The target was a DUF7668 domain-containing protein from Pseudomonadota.

Target sequence: MESVPVVKDEHRQQPVPSEWRETFRSIVEAFRFGDLRLSAGVEQVAPIDASLAENIAGNLKAYGGRLASLPEEAWDTSVCQWQGEYWEVLVDLFTEQEGAVDLVLSACVKEDGARYAFEVLLVYVP

Starting minibinder sequence: SDVERARKLIEEYERMVNDPDIDEEDLKRMFKLALIFMGGLLRKSPPTPEVRELKRRHEEANRKYKEKRAEHRERKRREREGGEGGRRR

This is the structural model for those sequences.
């Protein structure tokens, strides 16, 4: 869906741009298959170092359940905001057992020439 | 100013997290809004006494948010156990 543009507005949160959504789905799919380091590679996404991957694994295990593929409804509540040199993005996650849950994927997105560079910052458990 | 906006945002977040009747989806959106805004403020602003106090208030509000979400999730778990209990005849 091409309806949500990329917007640089430091004062207002925006929906996650449509052109980034496949990348976030790919990150979640990698996590679902146990690749918490993104070692097999996700296009445009930096690998996750061992320390952060261990933290993410711990948060997911403590929360419980199995991550689901991101459904379209994830974009109804997920947000991003321009921070001056990058966007901070918060994507709501889902589990197969509970559907919508409290897990949030936090990421940073930067411009990289004509494309974007993505970096996972944290999977947050409130 | 960014500090004034942060103060208003944290005041609203505090009100919402302390409201026993708050809509859960509204609270989840406020949590994310506060998380992004406070993160930005702390990166861009000197650690004045007011900024430090806003940080402490944000952290306390987050603790209360976590308690609310834990209680909500426990309620949902009990609902699932009720359904599973029916299998044991």
């Amino acid at each position: 869906m091409e309806s949500v543009p990329v917007v640089k507005d430091e004062h207002r949160q925006q929906p996650v741009p449509s052109e980034w959504r496949e990348t976030f789905r790919s990150i979640v799919e990698a996590f679902r298959f146990g690749d918490l380091r993104l070692s097999a590679g996700v296009e445009q996404v930096a690998p996750i170092d061992a320390s952060l991957a261990e933290n993410i694994a711990g948060n997911l295990k403590a929360y419980g359940g199995r991550l689901a593929s991101l459904p379209e409804e994830a974009w109804d509540t997920s947000v991003c905001q321009w921070q001056g040199e990058y966007w901070e993005v918060l994507v709501d996650l889902f589990t197969e057992q509970e559907g919508a849950v409290d897990l949030v994927l936090s990421a940073c997105v930067k411009e990289d020439g004509a494309r974007y560079a993505f970096e996972v910052l944290l999977v947050y458990v409130p | 100013s960014d500090v004034e906006r942060a103060r208003k945002l944290i005041e609203e977040y505090e009100r919402m997290v302390n409201d026993p009747d708050i809509d859960e989806e509204d609270l989840k959106r406020m949590f994310k809004l506060a998380l992004i805004f406070m993160g930005g403020l702390l990166r861009k602003s000197p650690p004045t006494p007011e900024v430090r106090e806003l940080k402490r208030r944000h952290e306390e509000a987050n603790r209360k948010y976590k308690e609310k979400r834990a209680e909500h999730r426990e309620r949902k778990r009990r609902e699932r156990e009720g359904g599973e209990g029916g299998r044991r005849r």

All structures and outcomes here were computed, not measured in experiments.

## Mutant 1: K32E and R69E

Here is what K32E and R69E did to the starting binder, the first baseline: they sharply lowered its predicted affinity. Binder Lys32, on helix 2, had lain against target Leu90 and formed a salt bridge with target Asp92, while Arg69, on helix 3, had paired with target Asp102. The mutant could not be placed reliably on the target. Setting acids opposite acids probably caused repulsion, though the two mutations could not be judged separately.

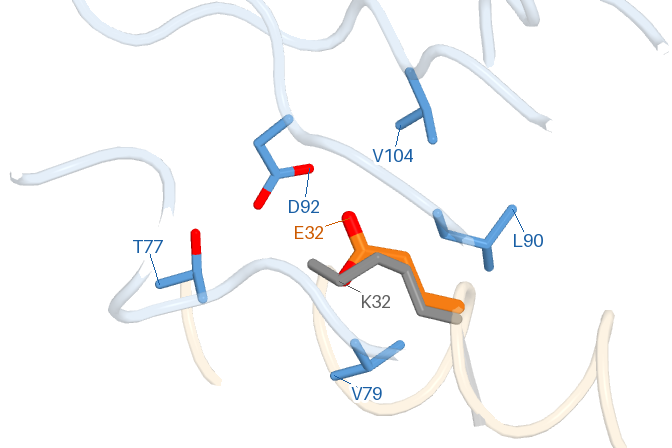
K32E, overlaid on the baseline pose near target Leu90 and Asp92, with the old side chain gray, the new one orange and target residues blue. The close-ups each come from a single predicted structure, whose polar contacts are dashed; the description keeps to bonds found in a majority of the models.

## Mutant 2: R69H

R69H, when placed in the baseline, shifted predicted binding very unfavorably. This time, replacing the binder arginine that faced target Asp102 was enough to leave no dependable model of the complex. Histidine is shorter and mostly uncharged at neutral pH, so it likely lacked both the reach and the charge for this acidic site.

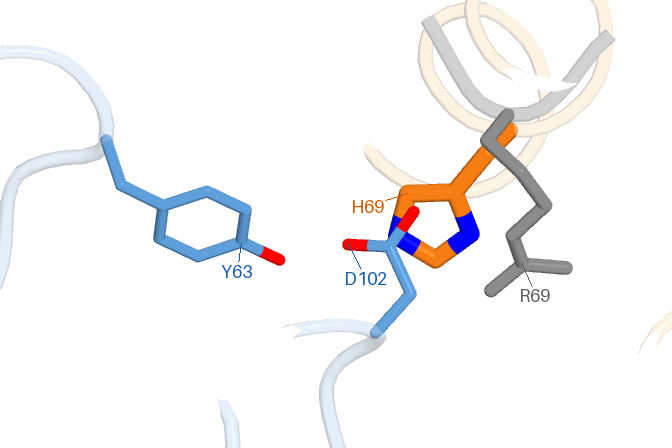
R69H beside target Tyr63 and Asp102.

## Mutant 3: E24Y

Introduced into the baseline, E24Y produced a large gain in predicted binding and was carried forward. Binder Glu24, on helix 2, had no stable partner, and the tyrosine only grazed target Asp102. Removing a negative charge near that acid may have mattered more than adding a ring.

Other contacts rearranged. Binder Leu35 moved from target Leu90 to Pro126, binder Arg69 gained a hydrogen bond to that proline's backbone, and binder Arg80 met target Glu98. Binder Phe31 and Tyr65 lost touch with target Tyr124 and Pro126, respectively.

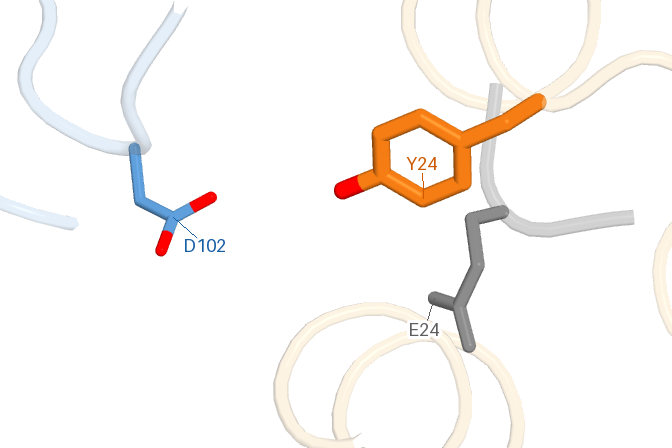
E24Y near target Asp102.

## Mutant 4: R73M and R80N

R73M and R80N were predicted to render the binder far less potent than the baseline. On binder helix 3, Arg73 had leaned on and hydrogen-bonded to target Tyr63 while forming a salt bridge with target Glu98, which binder Arg80 also touched. No trustworthy bound arrangement emerged for the mutant. Losing two positive charges beside an acid was a plausible cause, but neither mutation was tested alone.

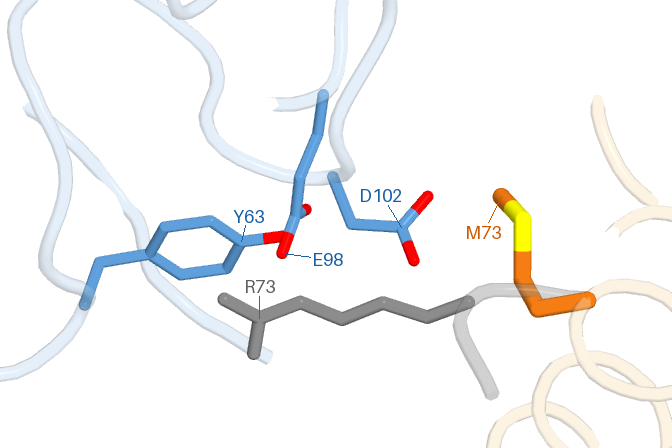
R73M with target Tyr63, Glu98 and Asp102.

## Mutant 5: I36M

Here is what I36M did to the binder: it lowered modelled affinity. Binder Ile36, on helix 2, had rested on the target's strand residues Gln81, Glu88 and Leu90. Methionine kept these and also reached target Gln13, Val79 and Cys80, so touching more residues was no advantage. A compact, branched side chain may have suited this surface better than a flexible one that is costlier to hold still.

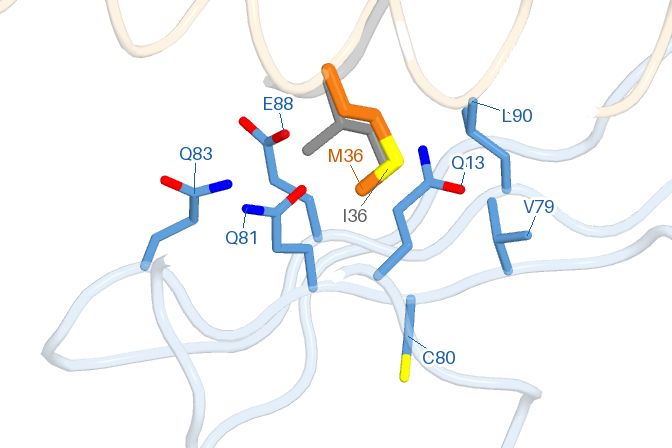
I36M among target Gln13, Val79, Cys80, Gln81, Glu88 and Leu90.

## Mutant 6: L33F and I36V

L33F and I36V, when placed in the baseline, left predicted binding about where it was and were not kept. On binder helix 2, Phe33 retained leucine's contact with target Gln13 but lost target Val79. Binder Val36 still met target Gln81, Glu88 and Leu90. Valine branches like isoleucine and probably stood in adequately, although opposing effects could have cancelled.

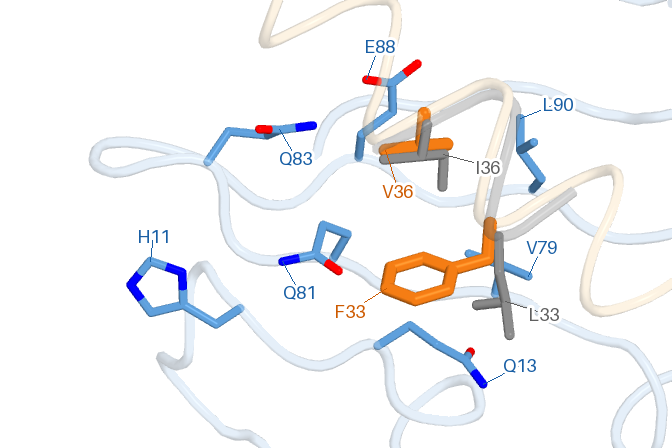
I36V and L33F with target Gln13, Val79, Gln81, Glu88 and Leu90.

## Mutant 7: E25D

Introduced into the baseline, E25D produced a gain in computed binding and was retained alongside E24Y. Binder residue 25, on helix 2, sat against target Thr77 before and after, so the contacts did not explain the gain. Aspartate carries the same charge on a shorter chain, perhaps positioning it more comfortably.

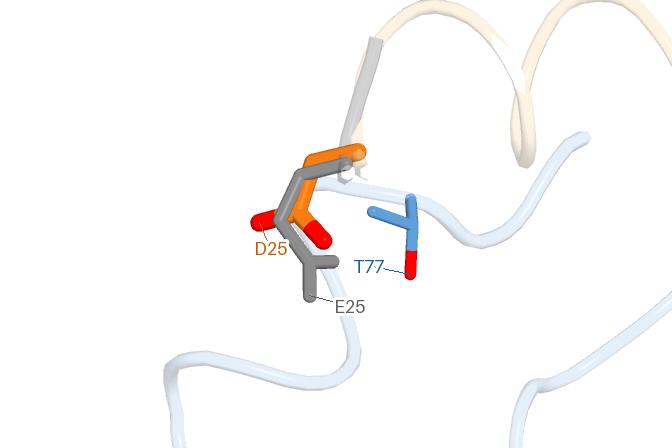
E25D next to target Thr77.

## Mutant 8: L33P and I36W

L33P and I36W rendered the binder much less potent than the baseline in the prediction. Binder Leu33 had touched target Gln13 and Val79, and binder Ile36 had covered target Gln81, Glu88 and Leu90, but the mutant found no convincing placement. Proline cannot donate the backbone hydrogen bond a helix needs, and tryptophan may have been too bulky against the target's strands. Either could have been responsible.

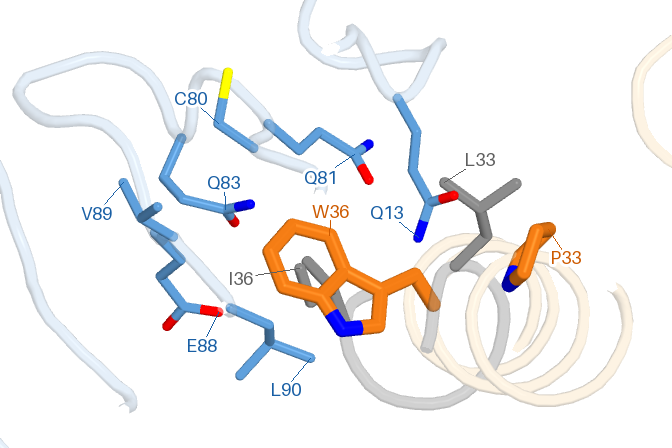
I36W and L33P with target Gln13, Gln81, Glu88 and Leu90.

## Mutant 9: L35F and R80V

The effect of L35F and R80V was a steep fall in predicted affinity. Binder Phe35 touched target Pro126, as leucine had. Binder Val80 gave up arginine's contact with target Glu98 and only brushed target Gln97. The larger ring may have fitted poorly, or valine may have been too short; this mutant could not distinguish the two.

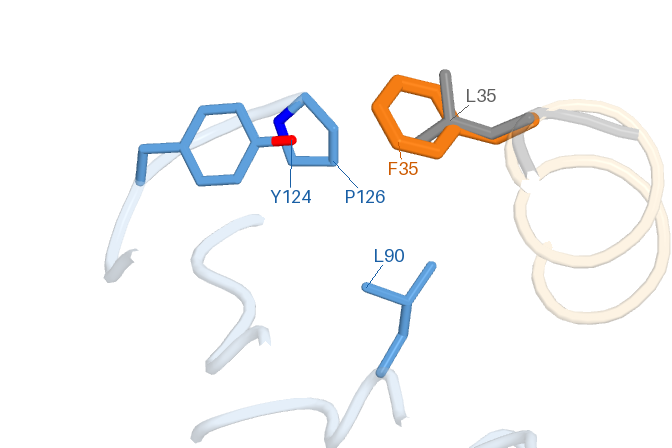
L35F near target Leu90, Tyr124 and Pro126.

## Mutant 10: F31V

F31V, when placed in the baseline, shifted modelled binding unfavorably. Binder Phe31, on helix 2, had lain against target Pro126, which valine scarcely reached. Aromatic rings sit well against proline, and losing that surface was the likely cost. Binder Lys28 also lost its close contact with target Asp92. A new hydrogen bond from binder Tyr24 to target Asp102 and a contact between binder Arg69 and target Val125 did not compensate.

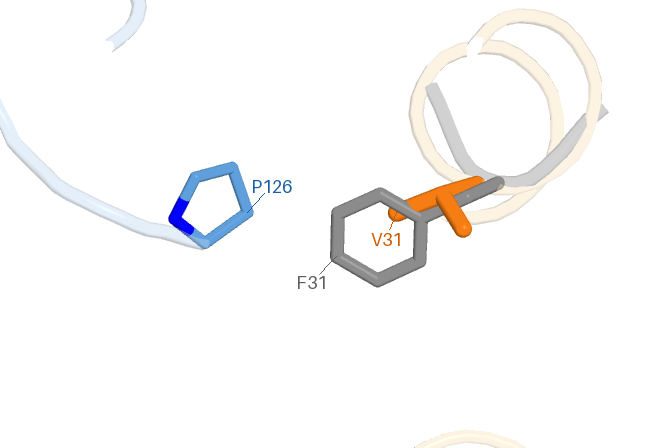
F31V beside target Pro126.

## Mutant 11: R5Q and K32Q

Introduced into the baseline, R5Q and K32Q produced a large loss in predicted binding. Binder Arg5, on helix 1, had hydrogen-bonded to target His11, which glutamine hardly touched. Binder Lys32 had stretched across target Val79 and Leu90, bonding to the Thr77 backbone and pairing with Asp92; its replacement merely skimmed Thr77 and Asp92.

Nearby, binder Asp25, Lys28 and Arg29 lost contacts, although binder Leu35, Arg43 and Arg69 gained some. The lysine's lost network was a likely but unisolated cause.

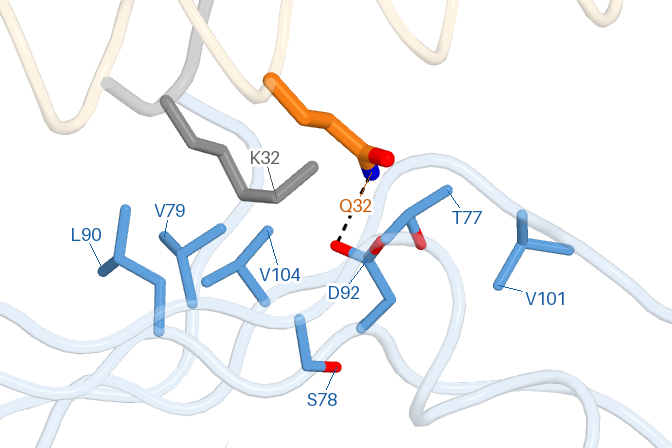
K32Q among target Thr77, Val79, Leu90 and Asp92.

## Mutant 12: R29Y and K32V

R29Y and K32V were predicted to leave the binder far less potent than the baseline. Binder Arg29, on helix 2, had hydrogen-bonded to the backbone of target Asp76, and binder Lys32 had held target Thr77 and Asp92. The mutant's position on the target was uncertain. Valine offers neither lysine's charge nor its reach, and every mutant lacking that lysine fared much worse, though each carried a second mutation.

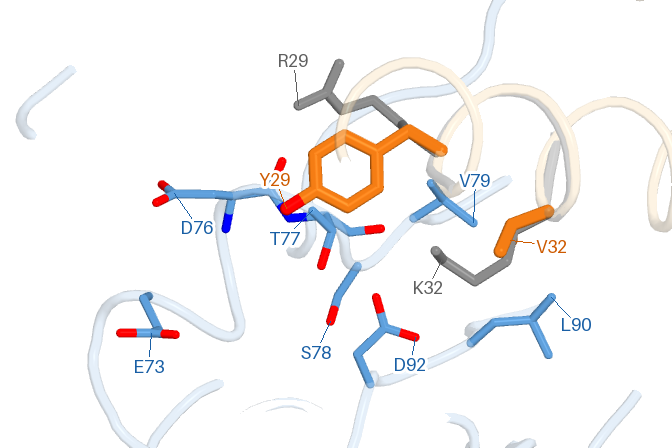
K32V and R29Y, overlaid on the baseline pose near target Asp76, Thr77, Leu90 and Asp92.

## Mutant 13: R80I

Here is what R80I did: it kept predicted affinity essentially unchanged, and the baseline stood. Binder Ile80 touched target Glu98 just as arginine had, so positive charge seemed dispensable here. This cast some suspicion on L35F in mutant 9, although the valine in that mutant had failed to preserve the Glu98 contact.

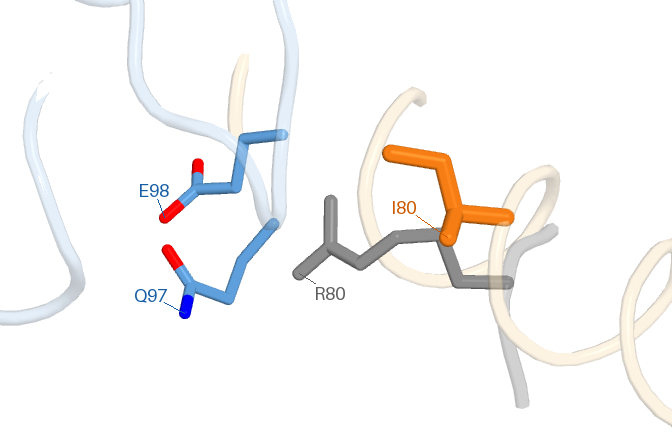
R80I beside target Gln97 and Glu98.

## Mutant 14: R5F and L33S

R5F and L33S, when placed in the baseline, shifted predicted binding favorably, and both were carried forward. Binder Ser33 lost leucine's contact with target Val79 but added a hydrogen bond to target Gln13, a natural partner for a hydroxyl. Binder Phe5 stayed against target His11 without arginine's hydrogen bond.

That histidine also gained a hydrogen bond with binder Asp2 and a contact with binder Phe37, although the aspartate came near the like-charged target Glu10. Neither mutation could take sole credit.

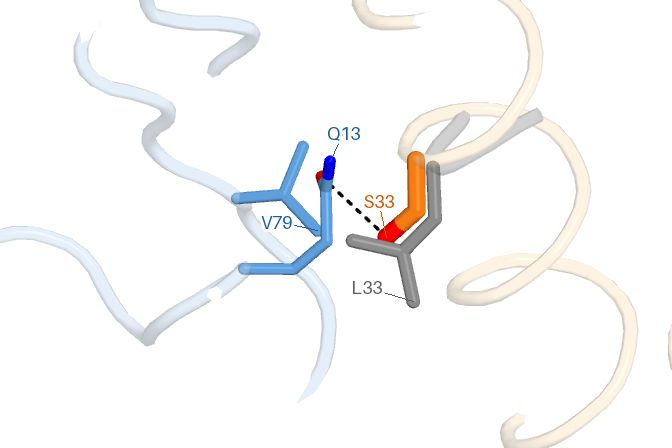
L33S with target Gln13 and Val79.

## Mutant 15: F37I

Introduced into the baseline, F37I produced no net change in computed binding and was not adopted. On binder helix 2, Phe37 had touched target His11, whereas isoleucine met target Gln81. One modest contact apparently replaced another of similar value.

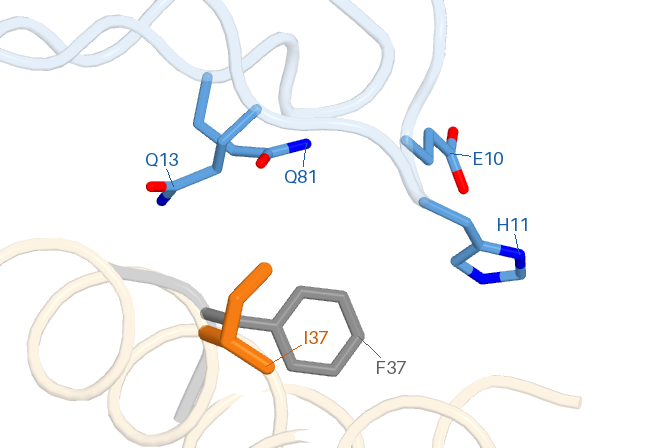
F37I near target His11 and Gln81.

## Mutant 16: F5S

F5S was predicted to render the binder about as potent as the baseline, which kept Phe5. Serine maintained the contact with target His11 and added a hydrogen bond. The ring therefore seemed unnecessary, suggesting that mutant 14 had benefited from L33S, from removing binder Arg5, or from both.

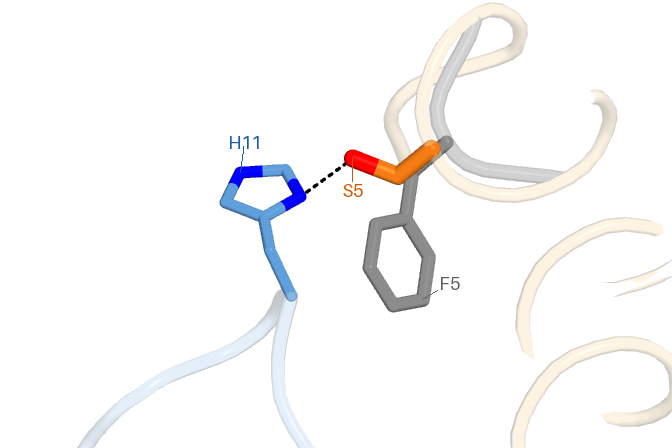
F5S beside target His11.

## Mutant 17: K76R

As for K76R, it kept modelled affinity about level and was not retained. On binder helix 3, lysine and arginine each hydrogen-bonded to the backbone of target Glu98 and Ala100. Both are long, positively charged donors, which probably made them interchangeable here.

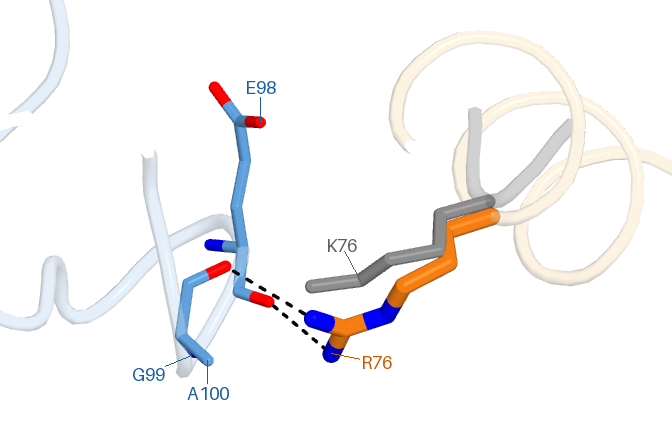
K76R with target Glu98, Gly99 and Ala100.

## The resulting design

The best design in the series carried R5F, E24Y, E25D and L33S. It was predicted to bind far better than the start, with a confidently modelled interface.

Its sequence: SDVEFARKLIEEYERMVNDPDIDYDDLKRMFKSALIFMGGLLRKSPPTPEVRELKRRHEEANRKYKEKRAEHRERKRREREGGEGGRRR

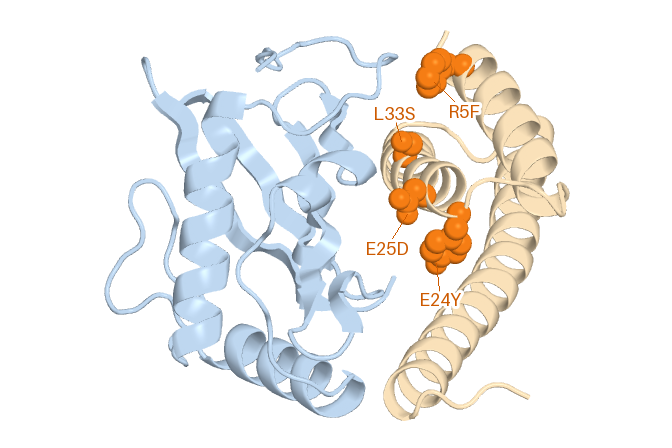
The whole complex, with the target pale blue, the binder pale orange and side chains that differ from the start as orange spheres.

## What the target wanted from a binder

The predictions favored long, positive binder side chains facing the target's acidic patches: Lys32 at target Asp92, Arg69 at target Asp102, and Arg73 at target Glu98 and Tyr63. Of these, only Arg69 was changed alone. Binder Lys28 and Arg43 also formed salt bridges, with target Asp92 and Glu88, but were never varied.

On helix 2, they favored well-fitted hydrophobic residues: aromatic Phe31 and probably Leu35 against target Pro126, and a compact, branched isoleucine or perhaps valine at binder position 36. Tyrosine at binder position 24 and aspartate at 25 each outperformed glutamate, and binder Ser33, facing target Gln13, was favored together with R5F. Binder positions 5, 37, 76 and 80 each tolerated an alternative.

The predictions argued against reversing or removing the key positive charges, shrinking binder Phe31, or putting methionine at position 36. On the less certain evidence of paired mutations, they also disfavored extra bulk at binder positions 35 and 36 and a proline within helix 2.